The surface this antibody Fv covers is mostly helical, a patch of exposed leucines ringed by aspartates and glutamates. It belongs to an acyl carrier protein from Bacillaceae.

Here is the target: MLTKENLLESCLNAIGDLKDIEPSRINMEDKIFADLGFDSLSFLELIVTLEFEFDKEFDYLAHETDDFSVGVLIQKISEGQDK

And here is the starting Fv: VH: EVQLQESGPSLVKPSQTLSLTCSVTGDSRPINIWSWIRKFPGNKLEYMGYIDQRGITYYHPSLKSRISITRDTSKNQYYLQLNSVTTEDTATYYCARHLLDYWGQGTSVTVSS VL: DIVLTQSPATLSVTPGDSVSLSCRASQSVSKTLHWYQQKSHESPRLLIKYASQSASGIPSRFSGSGSGTDFTLSINSVETEDFGMYFCQQSHSSPVTFGGGTKLEIK

Co-folded model of the target and the binder:
């Protein structure tokens, strides 16, 4: 079941695996691109990883143009799934 | 299923511009990245760059001054332009979808006088 | 740039043998290391993604392992259609880079 708590835990673990960062060192205010070093490719890899884990599609993220924090990413996914 | 096919000239003279087209058919998800990769004689692969669904591009630093990747989403086509080519640009050129799970069949380009 | 060093450069085997191909990264790429097969006159085919996940439609005799800097592609009981080139590729750090390849050939 996709919940905000499960999504947060999975997101931190996936970021940690992709960027070789201890999940406990990732802050909710860290910017995905600027602070965590993601680019378009690694961001897509993060999204595909989470989609596989939750058996969902996050296609609504396709139109995001600005950087955002881990916390905002969780919020965007949670809000997109409530539709 | 996604299918990709490269097209363009097979022979280009030094100092000219190499222009290639990647034509894509089949269903694709809205979040996508389209890449250009080339394989040199001797089996060396080089990732040249990409364009994503927003039009954001990335270029390999060694090519940044000469490369342009663009798109026409109405035709579902993606374009590679490589300026000022030399014989060292002789390679097979591929387009591919992220995670490089779908590749075109490749197009061989020779740069020669 | 992250350099991926594949070894051996050539591996000569008889069908039915089991083999391991090595890819070593010059710095950690975590698990973001992928394996491709390319036969003569064909495009690369994704075999293993994220070090150990099988790509769609890939026979179970192909498996991958490793994390950080040392990665292995294993082929259990090589078949005649398996001969060709094998490349590793990392997407952990820009630029994306490929290994120099291992040629798997019939003994």
């Amino acid at each position: 079941m996709l919940t905000k708590e499960n999504l947060l835990e999975s997101c931190l673990n996936a970021i940690g695996d992709l960027k070789d960062i201890e999940p406990s060192r990732i802050n909710m205010e860290d910017k995905i691109f600027a602070d965590l070093g993601f680019d378009s490719l690694s961001f897509l890899e993060l999204i595909v990883t989470l989609e596989f884990e939750f058996d969902k599609e996050f296609d609504y993220l396709a139109h995001e143009t600005d950087d955002f924090s881990v916390g905002v990413l969780i919020q965007k996914i949670s809000e997109g799934q409530d539709k | 299923e996604v299918q990709l096919q490269e097209s363009g000239p097979s022979l280009v003279k030094p100092s000219q511009t190499l222009s290639l087209t990647c034509s894509v058919t089949g269903d694709s998800r809205p979040i996508n990245i389209w890449s250009w990769i080339r394989k040199f004689p001797g089996n060396k692969l080089e990732y040249m760059g990409y364009i994503d669904q927003r039009g954001i591009t990335y270029y390999h630093p060694s090519l940044k001054s000469r490369i342009s990747i663009t798109r026409d989403t109405s035709k579902n086509q993606y374009y590679l332009q490589l300026n000022s080519v030399t014989t060292e640009d002789t390679a097979t050129y591929y387009c591919a979808r992220h995670l490089l799970d779908y590749w075109g069949q490749g197009t061989s380009v020779t740069v020669s006088s | 740039d992250i350099v991926l060093t594949q070894s051996p450069a050539t591996l000569s085997v008889t069908p039915g043998d089991s083999v391991s191909l090595s890819c070593r990264a010059s710095q950690s790429v975590s698990k973001t290391l992928h394996w491709y097969q390319q036969k003569s006159h064909e495009s690369p085919r994704l075999l293993i993604k994220y070090a150990s996940q099988s790509a769609s439609g890939i026979p179970s005799r192909f498996s991958g392992s490793g994390s950080g800097t040392d990665f292995t592609l294993s082929i259990n009981s090589v078949e005649t259609e398996d001969f060709g080139m094998y490349f590793c590729q990392q997407s952990h750090s820009s630029p994306v880079t490929f290994g120099g390849g291992t040629k798997l050939e019939i003994k």

Binding was never measured, and every structure and outcome here was predicted by computer. Numbering runs sequentially along each chain. I'll mark binder residues as heavy or light, so unmarked residues belong to the target. Each mutant was made from, and compared with, the best design so far, the parent sequence.

We began with heavy Ile33→Leu, in CDR-H1, where the isoleucine rested against Ser40, Leu41 and Leu44. Predicted affinity increased, and the substitution was kept. Leucine touched the same three residues, so the gain probably came from a better-fitting shape.

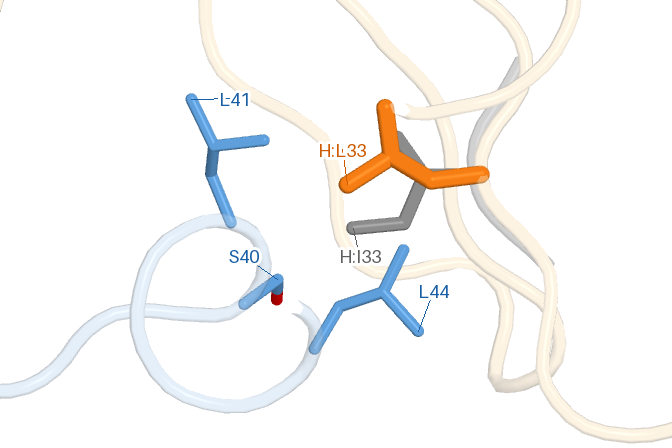
Heavy Ile33→Leu beside Ser40, Leu41 and Leu44, with the old side chain gray, the new one orange and target residues blue. Each close-up shows one of several predicted models, with close polar atoms joined by dashes; some don't hold up in repeat predictions, and the text doesn't count them.

Next came heavy Arg29→Lys, heavy Tyr50→Arg and light Tyr50→Lys. The arginine had formed salt bridges with Glu51 and Asp59, the heavy tyrosine hydrogen-bonded to the Ser40 backbone, and the light tyrosine grazed Glu45 and Thr49. The modelled interaction got weaker. Heavy Lys29 kept both bridges, heavy Arg50 paired with Asp39, and light Lys50 bonded to Thr49. Apparently, adding charge pairs to this acidic surface wasn't enough.

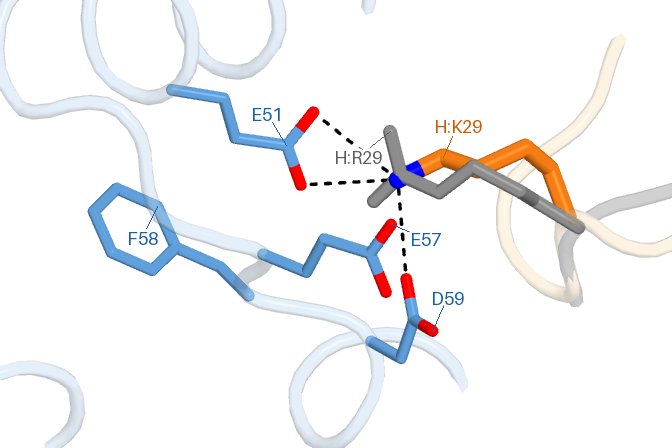
Heavy Arg29→Lys with Glu51, Glu57 and Asp59.

Another mutant combined heavy Asn32→Gln, light Thr32→Arg and light His92→Arg. The asparagine had no stable contact, the threonine brushed Leu18 and Glu45, and the histidine bonded to Asp20 and the Leu18 backbone. Computed binding went up sharply, and all three entered the parent sequence. Light Arg32 bridged Asp17 and Glu45, lay against Leu18 and bonded to Thr49. Light Arg92 bonded to the backbone of Asp17 and Leu18, while heavy Gln32 only skimmed Leu44. A long, positive side chain spanning two carboxylates is an attractive explanation, though it wasn't tested alone.

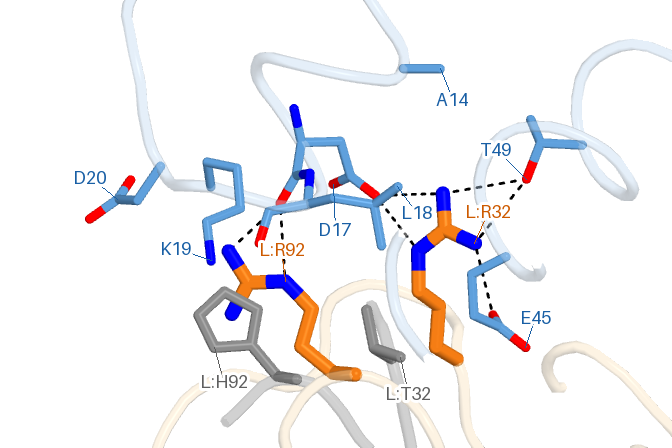
Light His92→Arg and light Thr32→Arg with Asp17, Leu18, Glu45 and Thr49.

Heavy Leu33→Glu, heavy Asp52→Tyr and light Ser91→Val changed a contact with the leucine patch and the hydrogen-bond partners of Ser40 and Glu45. The set was predicted to be severely damaging. No reliable binding position emerged, so I can only suspect the cost of burying a carboxylate among leucines or losing those bonds.

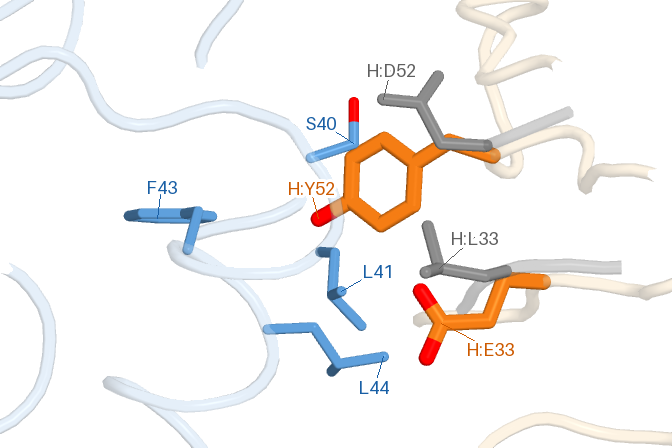
Heavy Asp52→Tyr and heavy Leu33→Glu, overlaid on the parent's pose, near Ser40, Leu41 and Leu44.

Heavy Tyr50→Val replaced the CDR-H2 ring that by now bonded to the backbone of both Ser40 and Leu41. Predicted affinity decreased greatly. Valine hardly reached Leu41 and Leu44, the Fv shifted, and heavy Arg29 lost its bridge to Glu51. Perhaps a short, branched, nonpolar side chain here changed how the Fv sat.

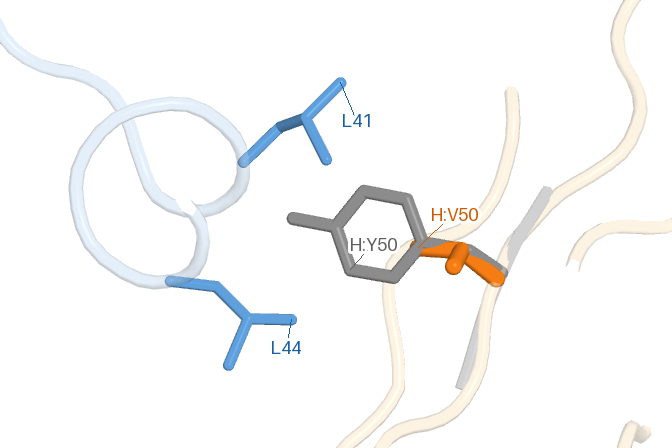
Heavy Tyr50→Val near Leu41 and Leu44, with the parent overlaid on the mutant's pose.

Heavy His98→Ile, light Arg32→Asn and light Ser91→Tyr each replaced a polar partner of Glu45. The modelled interface deteriorated badly. Asparagine still bonded to Glu45, but both salt bridges were gone; the new tyrosine merely leaned on that glutamate, and isoleucine grazed Leu44. The carboxylate was probably left short of partners.

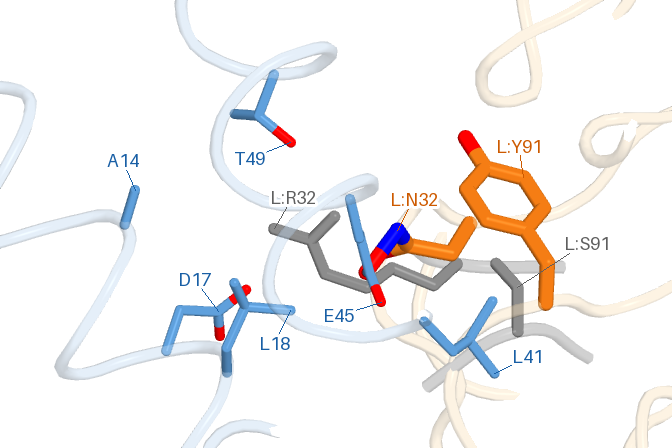
Light Arg32→Asn and light Ser91→Tyr with Asp17, Leu18 and Glu45.

Then came heavy Arg29→Asn, heavy Ile31→Leu, heavy Tyr50→Arg and heavy Asp52→Thr. The arginine had bridged Glu51 and Asp59, the isoleucine touched Leu61 and Ala62, and the other two bonded to Ser40. Computed binding went far down. The Fv couldn't be placed with confidence, which left no contacts to tell us which substitution mattered.

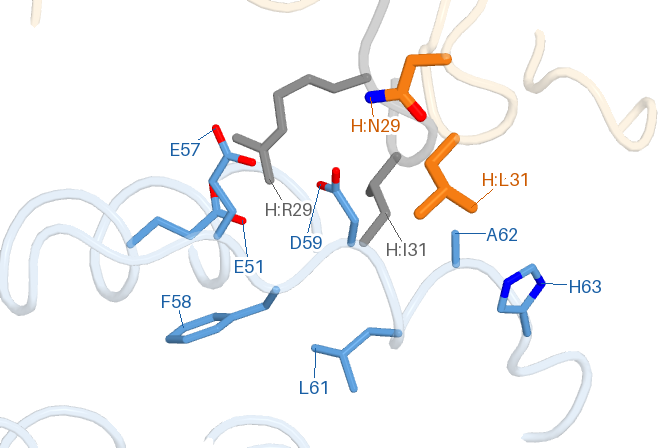
Heavy Ile31→Leu and heavy Arg29→Asn, overlaid on the parent's pose, near Glu51, Asp59, Leu61 and Ala62.

Heavy Tyr50→Asn revisited the ring on the Ser40 and Leu41 backbone. It was predicted to be tolerated, with no real change, and wasn't kept. Asparagine made no lasting contact, so the tyrosine's bonds seemed dispensable. Valine's problem may therefore have been its own shape or lack of polarity.

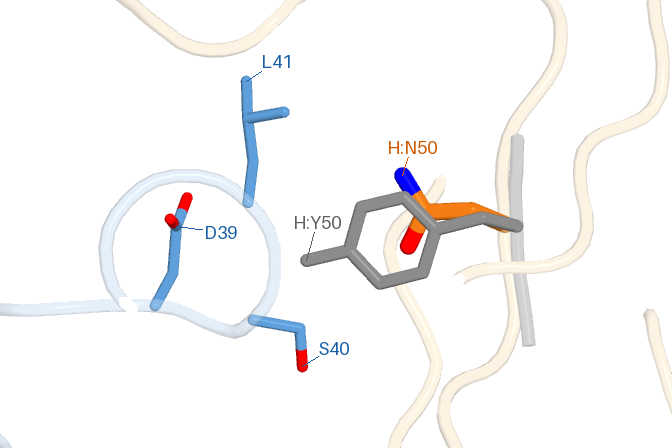
Heavy Tyr50→Asn with Asp39, Ser40 and Leu41.

In CDR-L3, light Ser93→Lys lengthened a residue that just reached Leu41. Predicted affinity stayed about level, and the parent sequence stood. Lysine formed a salt bridge with Asp20, but light Arg92 let go of Leu18, possibly cancelling the gain.

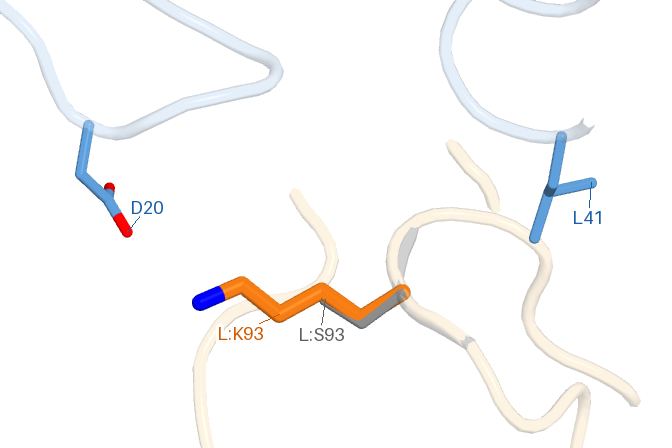
Light Ser93→Lys with Asp20 and Leu41.

The next mutant carried heavy Ile31→Arg, heavy Ile56→Ala, light Tyr50→Phe and light Ser91→Val. The first isoleucine sat on Leu61 and Ala62, the second brushed Ser40, and both light residues hydrogen-bonded to Glu45. The modelled interaction got much weaker. Arginine reached Leu44, Ala62 and the Phe58 backbone, but neither new light residue could bond to Glu45, and light Ser94 lost Asp39. Removing two hydroxyls from around one carboxylate plausibly contributed.

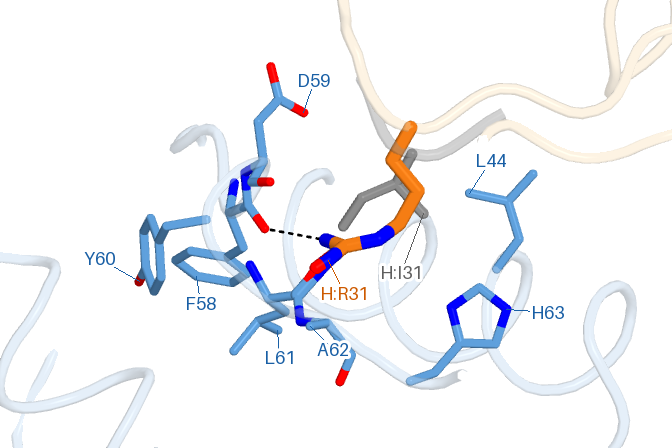
Heavy Ile31→Arg with Leu44, Phe58, Leu61 and Ala62.

Heavy Pro30→Ala, heavy Ile31→Leu, heavy Leu100→Met and light Arg92→His followed. The proline had rested on Asp59 and Ala62, and the isoleucine on Leu61 and Ala62. The leucine had no stable contact, and the arginine held the backbone of Asp17 and Leu18. The combination was predicted to be advantageous and became the parent sequence. Heavy Leu31 settled among Phe43, Leu44, Ile47 and Ala62, and both it and heavy Ala30 made backbone hydrogen bonds to Asp59. Methionine found no partner, and light His92 simply lay against Leu18. Replacing proline frees a backbone NH, which may have helped leucine reach the hydrophobic patch, but no substitution can take the credit alone.

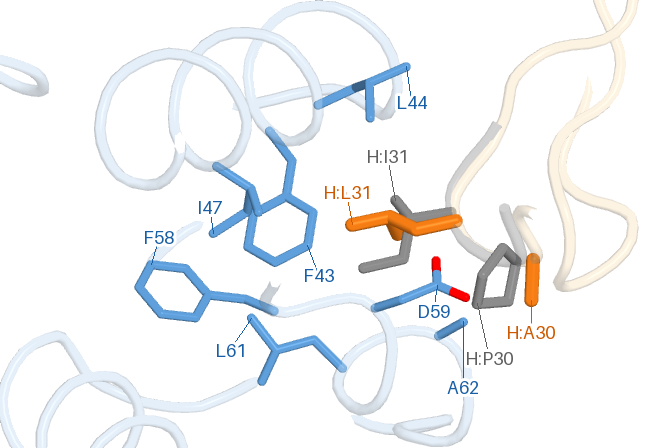
Heavy Ile31→Leu and heavy Pro30→Ala with Phe43, Leu44, Ile47 and Asp59.

Consider now heavy Arg54→Ser, light Arg32→Pro and light Tyr50→Phe. The heavy arginine had only glancing contacts, including Ser40 and Glu64, whereas the light arginine bridged Asp17 and Glu45, and the tyrosine bonded to Glu45. Predicted affinity decreased steeply. Serine skimmed Ala62, proline touched Leu18, and phenylalanine touched Leu18 and Glu45. Nonpolar contact seemed a poor exchange for two salt bridges and a hydrogen bond.

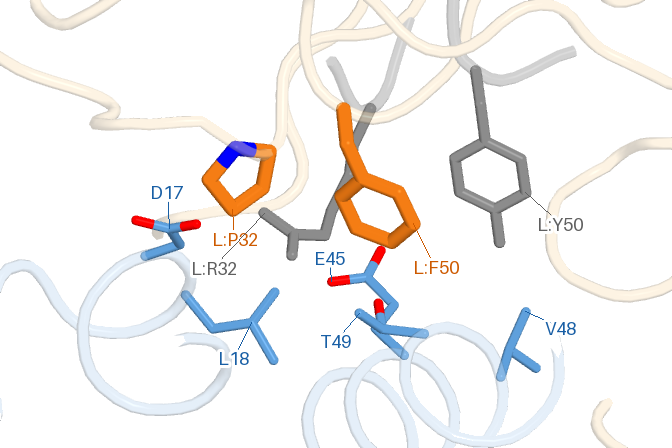
Light Arg32→Pro and light Tyr50→Phe with Asp17, Leu18, Glu45 and Val48.

Heavy Ser28→Asn and heavy Ala30→Val, both beside Asp59, arrived with heavy Tyr50→Arg, on the Ser40 and Leu41 backbone, and light Tyr50→Phe, on Glu45 and Val48. The modelled interface deteriorated markedly. Valine preserved the backbone bond to Asp59, and the new arginine paired with Asp39. However, phenylalanine couldn't hydrogen-bond to Glu45, and light Arg32 lost Asp17, losses that may have outweighed the new pair.

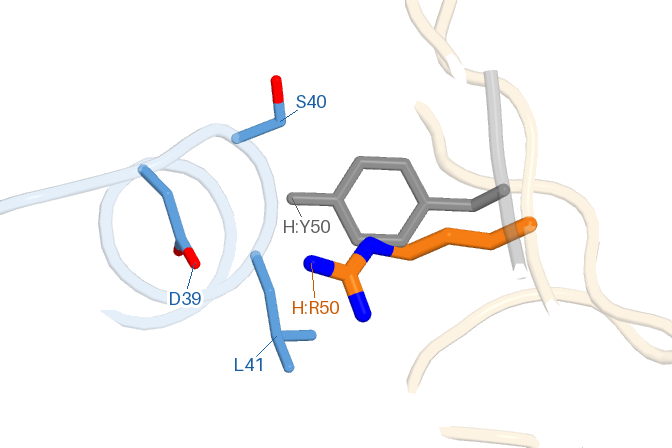
Heavy Tyr50→Arg with Asp39, Ser40 and Leu41.

Heavy Leu31→Ile, light Arg32→Tyr and light Ser93→Phe altered, respectively, the contact with Phe43, Leu44 and Ile47, the double salt bridge, and a faint touch on Leu41. Computed binding went down. Isoleucine returned to Leu61 and Ala62, tyrosine bonded to Asp17 without engaging Glu45, and phenylalanine grazed Asp20. Shallower packing and the missing charge were both plausible causes.

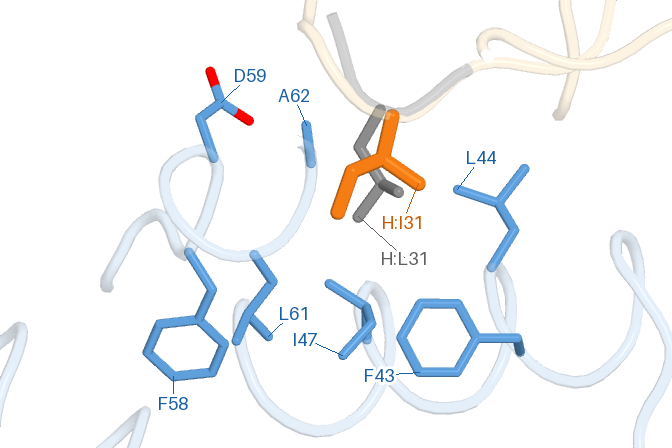
Heavy Leu31→Ile with Phe43, Leu44, Ile47, Leu61 and Ala62.

With heavy Ala30→Asp, heavy Asp52→Leu and light Ser94→Arg, the residues replaced had hydrogen-bonded to Asp59, Ser40 and Asp39, in that order. This mutant was predicted to be highly damaging. Its placement on the target was uncertain, so repulsion between the new aspartate and Asp59 remained a guess.

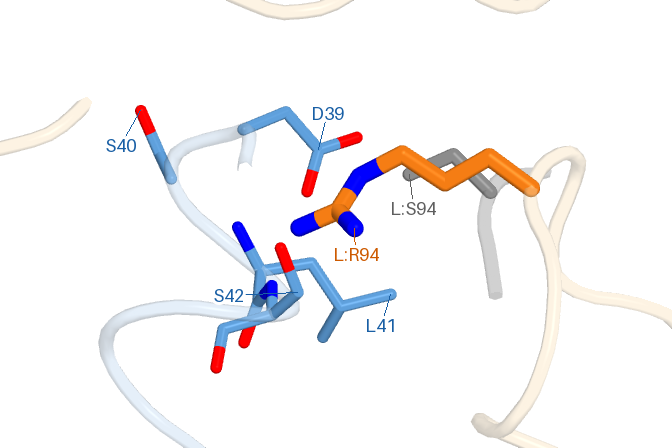
Light Ser94→Arg, overlaid on the parent's pose, near Asp39, Ser40 and Leu41.

Heavy Tyr50→Ile, light Arg32→Lys and light Tyr50→Lys exchanged the ring beside Ser40 and two partners of Glu45. The modelled interaction became far weaker, and no dependable complex formed to show why. Two lysines near the acids evidently weren't sufficient, though isoleucine, branched like the earlier valine, was also a suspect.

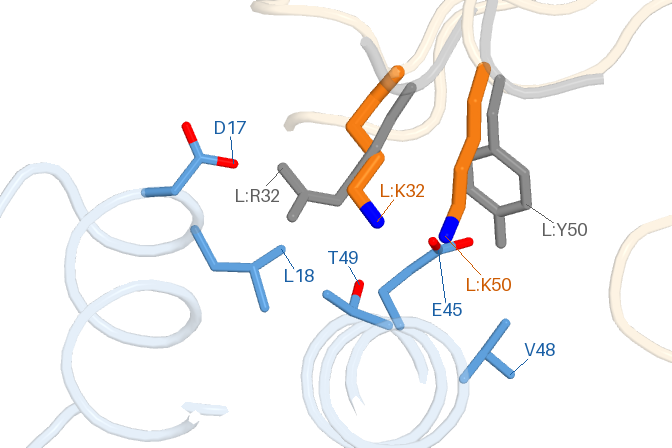
Light Arg32→Lys and light Tyr50→Lys, overlaid on the parent's pose, near Asp17, Glu45 and Val48.

Light Gln53→Val changed a CDR-L2 residue lying against Phe52. Computed binding was essentially unchanged, and the glutamine stayed. Valine didn't maintain the contact, which suggested that it contributed little.

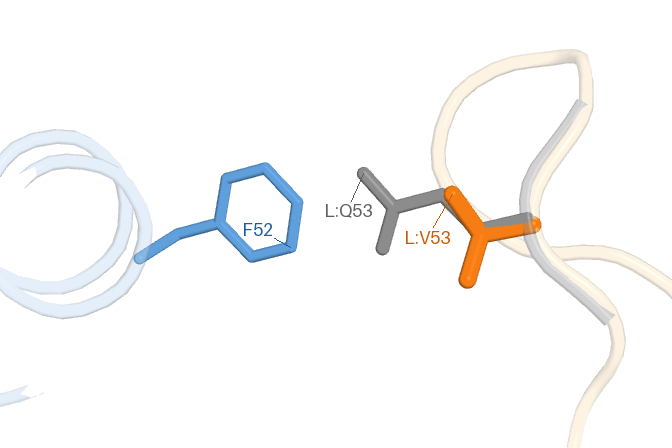
Light Gln53→Val beside Phe52.

The best design, then, was the eleventh mutant, with a confidently modelled interface and a predicted affinity far above the start. It carried heavy Pro30→Ala, heavy Ile31→Leu, heavy Asn32→Gln, heavy Ile33→Leu, heavy Leu100→Met and light Thr32→Arg, with light His92 restored.

Here is its sequence: VH: EVQLQESGPSLVKPSQTLSLTCSVTGDSRALQLWSWIRKFPGNKLEYMGYIDQRGITYYHPSLKSRISITRDTSKNQYYLQLNSVTTEDTATYYCARHLMDYWGQGTSVTVSS VL: DIVLTQSPATLSVTPGDSVSLSCRASQSVSKRLHWYQQKSHESPRLLIKYASQSASGIPSRFSGSGSGTDFTLSINSVETEDFGMYFCQQSHSSPVTFGGGTKLEIK

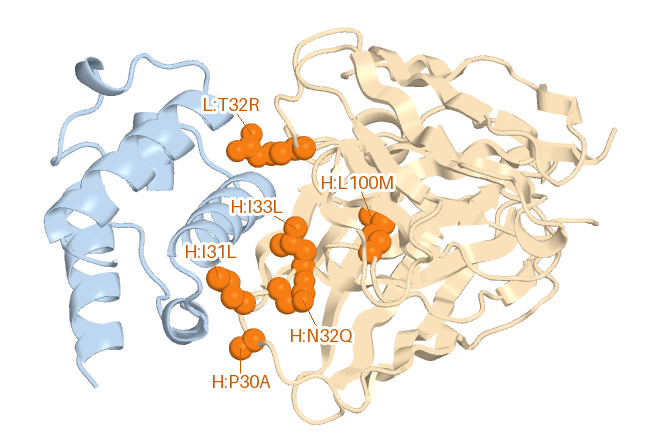
The whole complex, with the target pale blue, the binder pale orange and side chains that differ from the start as orange spheres.

So what does this target want? At its hydrophobic centre, the predictions favor leucines: heavy Leu33 against Leu41 and Leu44, the only gain isolated by a single substitution, and heavy Leu31 against Phe43, Leu44 and Ile47. Next to them, they favor heavy Ala30 offering its backbone to Asp59.

Around the acidic rim, they favor arginines that each span two carboxylates, heavy Arg29 for Glu51 and Asp59, and light Arg32 for Asp17 and Glu45. They also favor surrounding Glu45 with hydrogen-bond donors, namely light Tyr50, light Ser91 and heavy His98, while keeping heavy Asp52 on Ser40 and light Ser94 on Asp39. These lessons came from combined substitutions, so each position's share is uncertain.

The predictions argue against stripping donors from Glu45, against valine at heavy 50, where asparagine was tolerated, and, more tentatively, against acids at heavy 30 or 33. Nor do they reward positive charge for its own sake, since no mutant that added a salt bridge to Asp20 or Asp39 improved computed binding.